The starting design was a nanobody (VHH) modelled against a Bacteroidota protein containing a regulator of ribonuclease activity B domain.

Target sequence: MQTDLTQLKSIFIKMNEDGFDTKSSLKWSFYFIDTRKDKLELLFRELKDYNYVIEKFDFNKDDEWVLQVSKIDSLTPEKLHKRNIAFNELADFYDAKLYDGWDVEKL

Starting nanobody: QVQLVETGGGLVQPGGSLRLSCTASGFTISDHLMNWVRQAPGKGLEWLSRIRLDEIYIKYADSVKGRFTISRDNAKNTLYLQMNSLQPDDTAVYFCARGFPLLADEDDGKVSWGQGTQVTVSS

Backbone model:
């Protein structure tokens, strides 16, 4: 689940080779999972103050809620690493099952 | 005007107890994630405890678990930290904070801080 900084630096290099301009603004998504919707709703109330929006919030085939939040941002490997640490701690605080990682897409 | 004011610090002997208060103005503490954080001399910030939703969600750092208790009085809009069995390495400036401090450096600065209160544990 948690990718270390060295791995993130390598991922960013590959992303730029594949045509993502990681220095530009991109749409970054982050995923949280739990069996209870209300825990994820409380978690989102915290993220709302940091300009995150709900991209998708659905019940999946494994009987779990998946909260996808997004933000338009310019992230570096170092910033994303800190973000991953913060989101793992936020999920732990609300007793959510896990922070499931991130994704990125072009605008 | 969001303000947080810490009080209750002071000098205490090892093994002693103190209760810190953080009075909030400009917002209602029961609507927010609230924290206690400390900074020992020459060291970085150390998160201690976090509370949300009328004590349903409470976490402690391992270094203070069992000795420190976070609580709040919503009628007084005040956050508390009860500190028992104090040791010299608990000497620090203690701050309360609104928000999620791990996000403070990367996002718009939505974390609000008090000015701190000094706690000194000395024999």
């Amino acid at each position: 689940m948690q990718t270390d900084l060295t791995q993130l630096k390598s991922i960013f290099i590959k992303m730029n080779e594949d045509g993502f301009d990681t220095k530009s603004s991109l749409k970054w998504s982050f995923y949280f999972i739990d069996t209870r919707k209300d825990k994820l709703e409380l978690l989102f109330r915290e993220l709302k103050d940091y300009n995150y929006v709900i991209e998708k919030f659905d019940f999946n085939k494994d009987d779990e809620w998946v909260l996808q939040v997004s933000k338009i941002d310019s992230l570096t490997p170092e910033k994303l690493h800190k973000r991953n640490i913060a989101f793992n701690e936020l999920a732990d605080f609300y007793d959510a099952k896990l922070y499931d990682g991130w994704d990125v897409e072009k605008l | 005007q969001v303000q947080l004011v810490e009080t209750g610090g002071g000098l205490v002997q090892p093994g002693g107890s103190l209760r810190l208060s953080c009075t909030a103005s400009g917002f209602t503490i029961s609507d927010h994630l609230m924290n206690w954080v400390r900074q020992a001399p020459g060291k970085g910030l150390e998160w201690l405890s976090r509370i949300r939703l009328d004590e349903i969600y409470i976490k402690y750092a391992d270094s203070v678990k069992g000795r420190f208790t976070i609580s709040r009085d919503n009628a007084k809009n005040t956050l508390y930290l009860q500190m028992n069995s104090l040791q010299p390495d608990d000497t620090a400036v203690y701050f309360c904070a609104r928000g999620f401090p791990l996000l403070a450096d990367e996002d718009d600065g939505k974390v609000s801080w008090g000015q701190g209160t000094q706690v000194t544990v000395s024999s």

All structures and binding effects described here were inferred by computation, and none was observed experimentally. Residues are numbered sequentially along each chain, not by an antibody scheme.

The nanobody sat on a largely helical surface. Its CDR2 covered target Leu42, Phe93 and Tyr94, with salt bridges from binder Arg52 to target Glu46 and from binder Lys59 to target Asp95. Its CDR3 lay across target Tyr50 and the helix bearing Ala86, Phe87, Glu89 and Leu90. This design served as the first lead.

Arg52Lys/Asp107Gln left predicted binding about the same. In CDR2, lysine kept the salt bridge to target Glu46 and the packing against Phe93 and Tyr94, without arginine's close approach to the like-charged target Arg45. In CDR3, Gln107 gave up the aspartate's contact with target Tyr50 and its salt bridge to Lys71. The effects may have cancelled, or both may have been small. Neither change was kept.

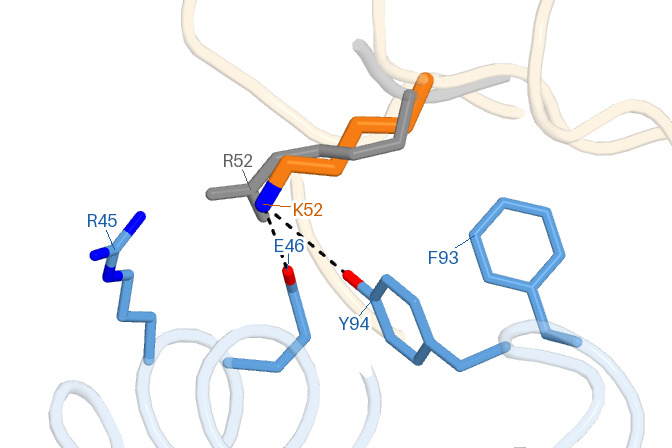
Arg52Lys is shown with target Arg45, Glu46, Phe93 and Tyr94 (old side chain gray, new orange, target residues blue). Each close-up shows one of several predicted models, with close polar atoms joined by dashes; the text follows the consensus of the predictions, so the two can differ.

With Gly99His/Leu103Phe/Lys110Thr, the modelled interaction got weaker. In the current lead, Gly99 grazed target Glu46 and Tyr50, Leu103 rested against Tyr50, Ala86 and Phe87, and Lys110 lay on Asp49 and Tyr50. The variant had no reliable pose and was dropped. Larger side chains at 99 or 103 may have crowded CDR3, but no single change could be blamed.

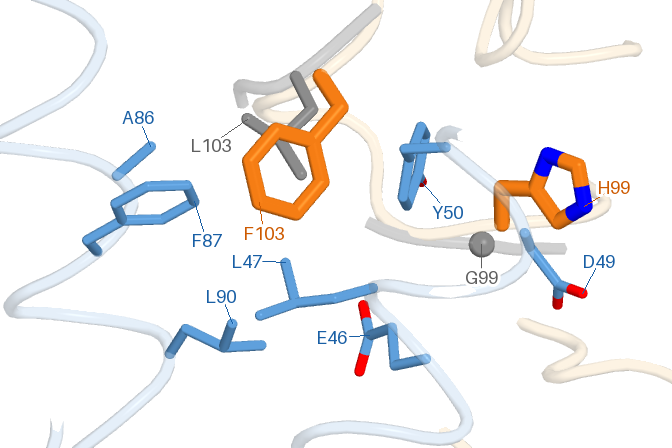
Leu103Phe and Gly99His are shown near target Glu46, Tyr50, Ala86 and Phe87.

Ile58Thr made no appreciable difference to predicted binding and was not retained. Either side chain at this CDR2 position only brushed target Phe93, consistent with a peripheral role. Binder Lys59 switched its salt bridge from target Asp95 to Asp92.

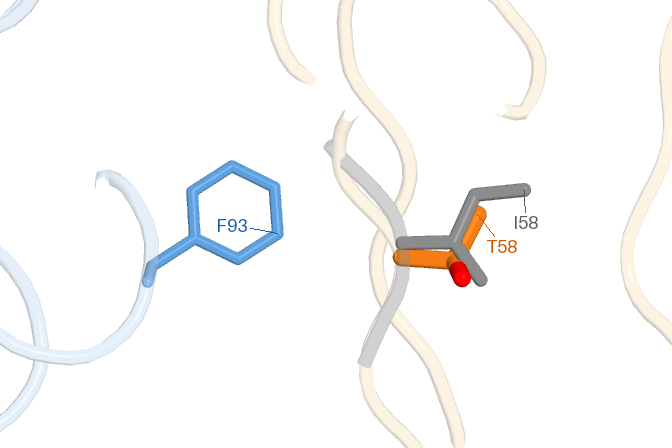
Ile58Thr is shown beside target Phe93.

After Phe100Val, the modelled interaction was essentially unchanged. The CDR3 phenylalanine had packed against target Ala86, Glu89 and Leu90, whereas the smaller valine leaned on Tyr50, and binder Leu102 lost contact with target Glu89. The backbone hydrogen bond to target Tyr50 survived and may have mattered more than the ring. The current lead kept Phe100.

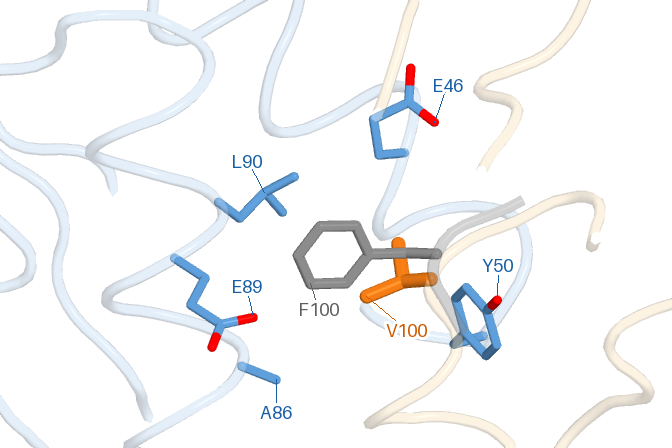
Phe100Val is shown with target Tyr50, Ala86, Glu89 and Leu90.

The Leu33His/Leu102Val/Glu106Tyr design had weaker predicted binding and was set aside. Binder Leu33 had contacted target Glu46 and Phe93, Leu102 had met target Ala86 and Glu89, and Glu106 had lain against target Arg83. No dependable pose emerged for comparison. A polar histidine may have suited the Phe93 surface poorly, although that change was not isolated.

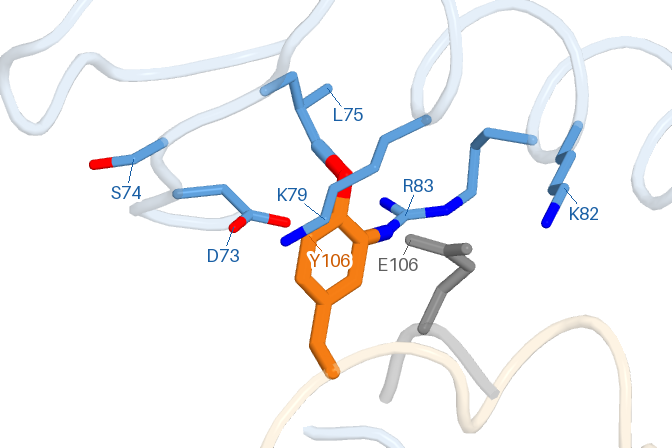
Glu106Tyr is shown among target Asp73, Lys79, Lys82 and Arg83.

His32Tyr/Leu102Pro made the modelled interaction much stronger, and this design became the current lead. In CDR1, Tyr32 lightly touched target Asp49, where histidine had made no stable contact. Pro102 stayed against target Ala86 but no longer reached Glu89. Binder Glu106 gained packing on target Tyr50 while approaching the like-charged Asp73. These modest shifts did not explain so large a gain. Proline restricts the backbone and may have steadied CDR3, but its share could not be separated from the tyrosine's.

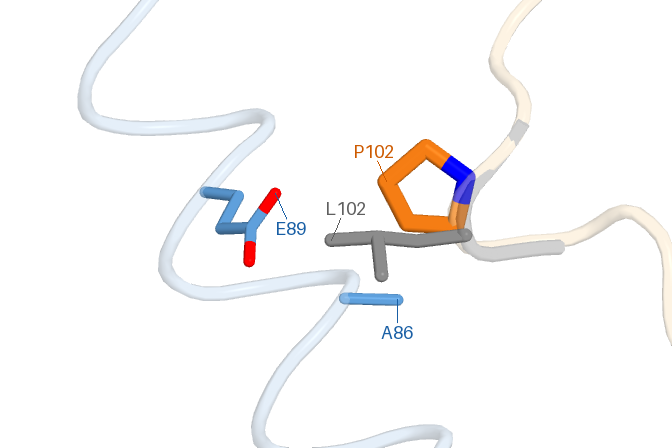
Leu102Pro is shown with target Ala86 and Glu89.

Ile29Phe/Asp54Glu/Lys110Ala gave stronger predicted binding, and all three changes were carried forward. Binder positions 29 and 54 had no persistent target contact before or after. Lys110 had packed against target Asp49, while alanine met both Asp49 and Tyr50; binder Glu106 meanwhile left Tyr50. A small side chain may have fitted this target loop better, though indirect effects of the other changes remained possible.

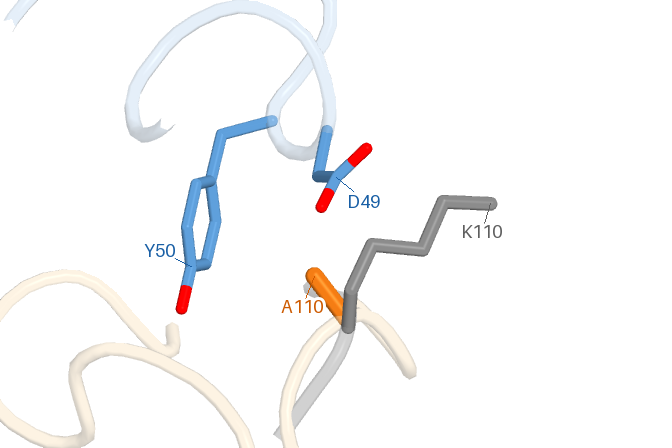
Lys110Ala is shown beside target Asp49 and Tyr50.

With Pro101Ser, predicted binding was much weaker, so the current lead stood. The proline had made only glancing contact with target Tyr50, and the serine variant could not be placed reliably. So little direct contact was at stake that the small polar residue more plausibly disturbed the shape or internal packing of CDR3.

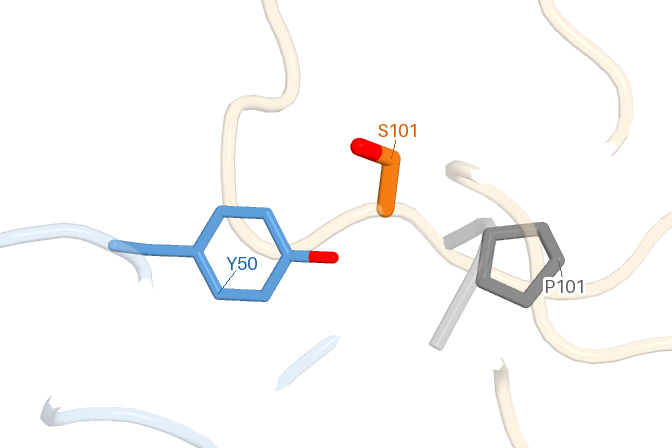
Pro101Ser is shown next to target Tyr50.

Lys59Asn/Leu103Phe/Ala110Leu left the modelled interaction far weaker and was discarded. Binder Lys59 had packed against target Phe93 and paired with Asp95, a salt bridge that neutral asparagine cannot form. Leu103 and Ala110 had both bordered target Tyr50, where extra bulk may have been hard to accommodate. The variant had no settled pose to distinguish these explanations.

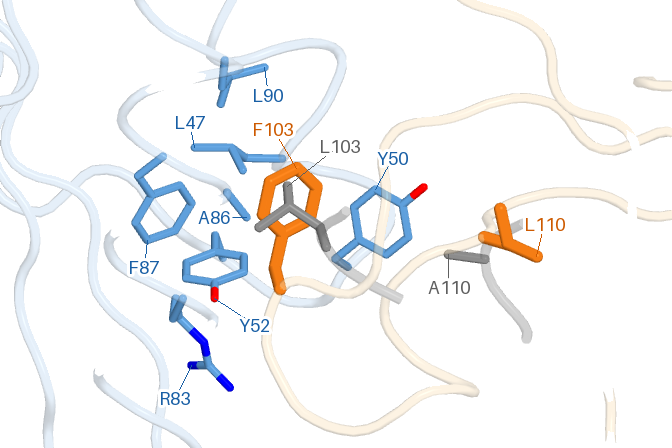
Leu103Phe and Ala110Leu are shown with target Tyr50, Tyr52, Ala86 and Phe87.

For Tyr57Phe/Ile58Met, predicted binding was much weaker than for the current lead. Binder Tyr57 had nestled against target Leu42, Phe93 and Tyr94, with Ile58 at the edge of Phe93. The design yielded no trustworthy pose and was not kept. Losing the tyrosine hydroxyl or replacing a branched side chain with flexible methionine could each have unsettled CDR2.

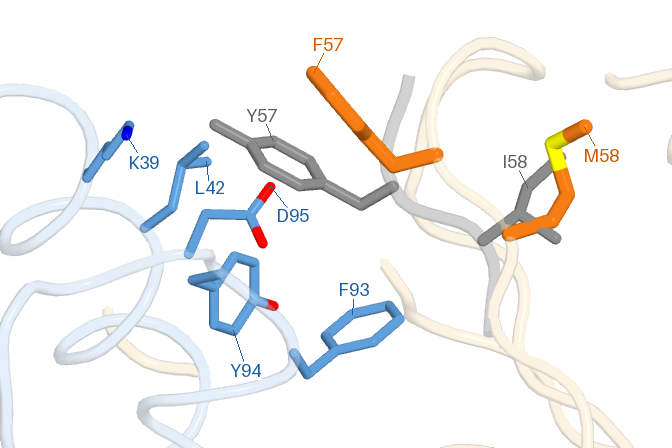
Tyr57Phe/Ile58Met is laid onto the earlier design's pose, near target Leu42, Phe93 and Tyr94.

Glu106Asp left the modelled interaction about as strong as before and was not adopted. Neither acid held a steady target contact in this comparison, which probably explained why a shorter side chain of the same charge was tolerated.

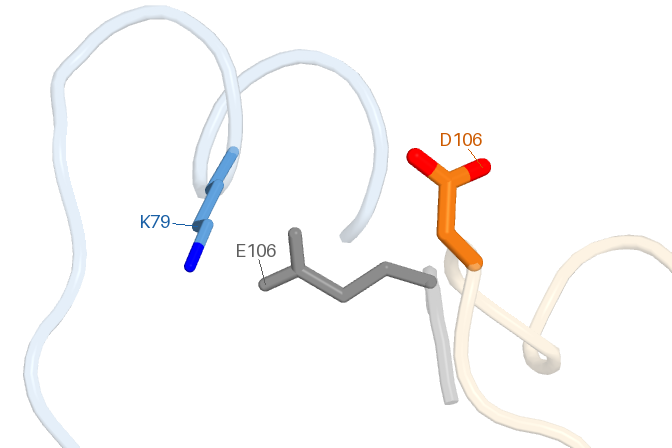
Glu106Asp is shown with target Lys79.

Tyr57Thr/Glu106Asp produced much weaker predicted binding, with no reliable pose, and was dropped. Because Glu106Asp alone had been neutral in the same lead, Tyr57Thr was the likely cause. Threonine is probably too short to replace an aromatic ring spanning target Leu42, Phe93 and Tyr94.

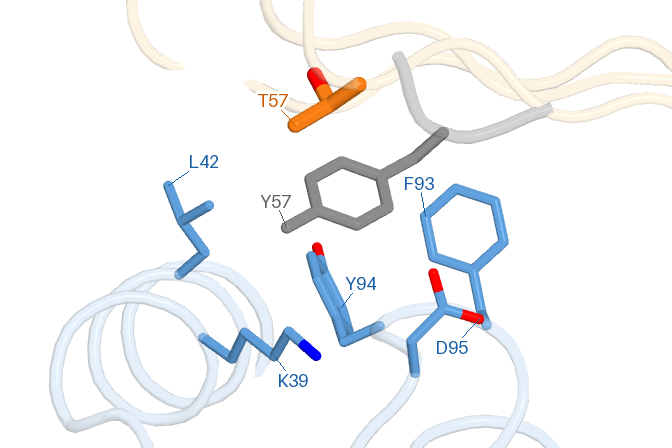
Tyr57Thr is shown among target Lys39, Leu42, Phe93, Tyr94 and Asp95.

With Pro101Leu, the modelled interaction got stronger, and the design became the current lead. The contacts did not account for this. Leucine lacked even proline's light touch on target Tyr50, binder Val111 lost its packing there, and binder Lys59 lost its salt bridge to target Asp95. Set against the serine result, this suggested that nonpolar bulk within CDR3 mattered more here than proline's rigidity.

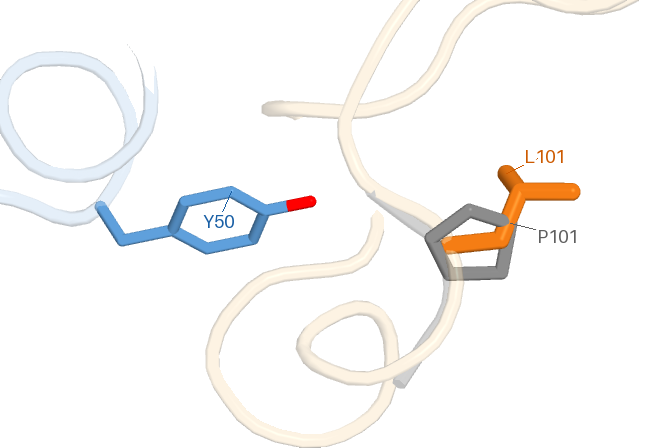
Pro101Leu is shown next to target Tyr50.

Ile51Leu/Asp105Ser made predicted binding far weaker and was rejected. Binder Ile51 had skimmed target Phe93, and Asp105 had skimmed target Lys82; neither replacement held a contact. Elsewhere, CDR3 lost the hydrogen bonds from the Phe100 backbone to target Tyr50 and from Glu106 to target Tyr52, along with Leu103's packing on target Ala86. Binder Pro102, Ala104 and Glu106 gained contacts with target Glu89, Tyr50 and Lys82, respectively, but these apparently did not compensate.

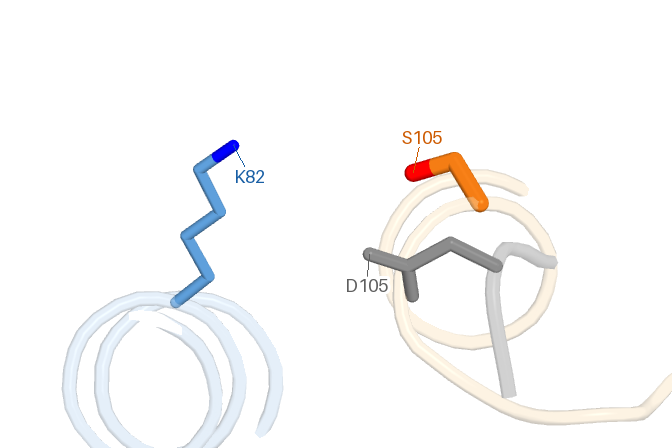
Asp105Ser is shown beside target Lys82.

After Tyr32Asp/Tyr57Phe/Ala110Ser, the modelled interaction got much weaker, and the current lead was retained. Phe57 still covered target Leu42, Phe93 and Tyr94, while Ser110 stayed on target Tyr50 and hydrogen-bonded to the Asp49 backbone. Binder Arg52 added a hydrogen bond to target Tyr94, and Phe100 reached target Glu46. Asp32 lost only a faint contact with target Asp49, so the contacts explained little. An acid near Asp49 or the missing hydroxyl at binder position 57 might have been responsible.

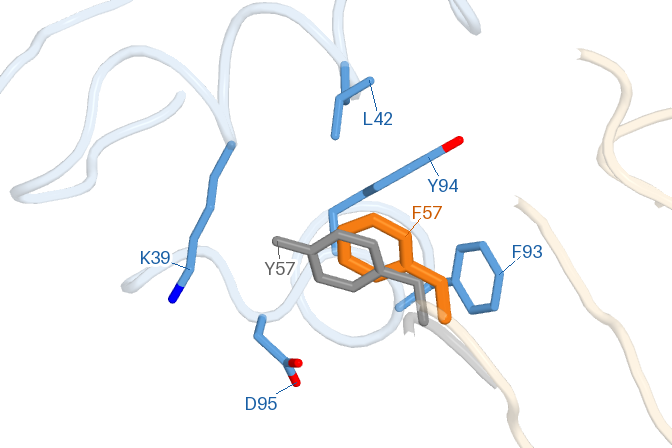
Tyr57Phe is shown with target Lys39, Leu42, Phe93, Tyr94 and Asp95.

Tyr32His/Leu101Ile/Pro102Leu gave far weaker predicted binding and was not carried forward. His32 grazed target Asp49 as tyrosine had, position 101 still lacked a stable contact, and Leu102 reached target Glu89 as well as Ala86. New polar links joined binder Arg52, Lys59 and the Phe100 backbone to target Tyr94, Glu89 and Glu46, respectively, without rescuing the design. The loss was consistent with undoing His32Tyr/Leu102Pro, although the β-branched Ile101 may also have altered the loop.

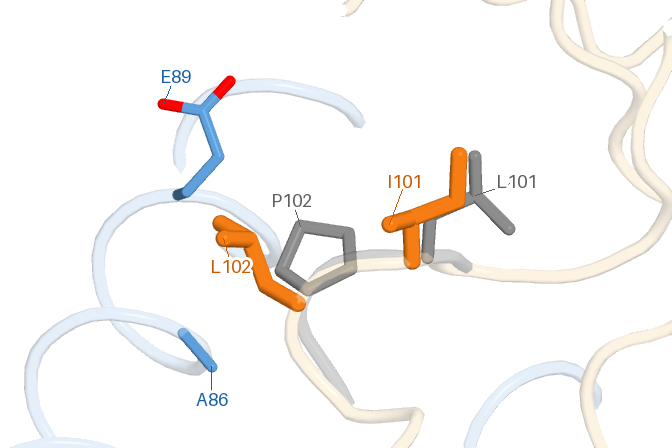
Pro102Leu and Leu101Ile are shown near target Ala86 and Glu89.

The best design overall carried Ile29Phe/His32Tyr/Asp54Glu/Pro101Leu/Leu102Pro/Lys110Ala. Its predicted binding was much stronger than that of the starting design, though its modelled interface was only moderately certain.

Final nanobody: QVQLVETGGGLVQPGGSLRLSCTASGFTFSDYLMNWVRQAPGKGLEWLSRIRLEEIYIKYADSVKGRFTISRDNAKNTLYLQMNSLQPDDTAVYFCARGFLPLADEDDGAVSWGQGTQVTVSS

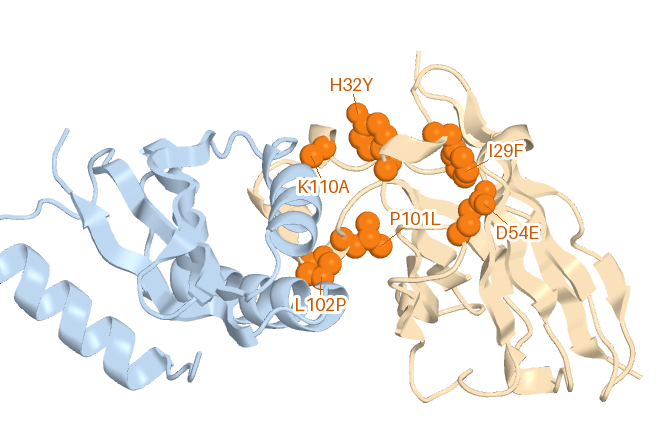
The final complex is shown with the target pale blue, the binder pale orange and the side chains that differ from the start as orange spheres.

The predictions favored a binder that covered two target patches. At target Leu42, Phe93 and Tyr94, they favored Tyr57, accompanied by binder Leu33, Arg50, Lys59 and a positive side chain at 52 paired with target Glu46. Around target Tyr50 and Ala86, they favored a backbone hydrogen bond from binder position 100, where phenylalanine or valine served, together with aliphatic Leu103 and a small alanine at 110. Tyr32 with Pro102, and leucine at 101, were preferred despite limited direct contact. At the rim of the final model, binder Asp31 paired with target Arg45 and Glu106 with target Lys71 and Arg83, though the value of those salt bridges was not established.

The clearest things to avoid were serine at binder position 101 and threonine at 57. Designs containing Tyr57Phe, Leu103Phe or Ile51Leu/Asp105Ser also had weaker predicted binding, but those changes were seen only in combinations. Added contacts alone were a poor guide, and the predictions appeared to favor a well-seated CDR3 over extra hydrogen bonds or salt bridges.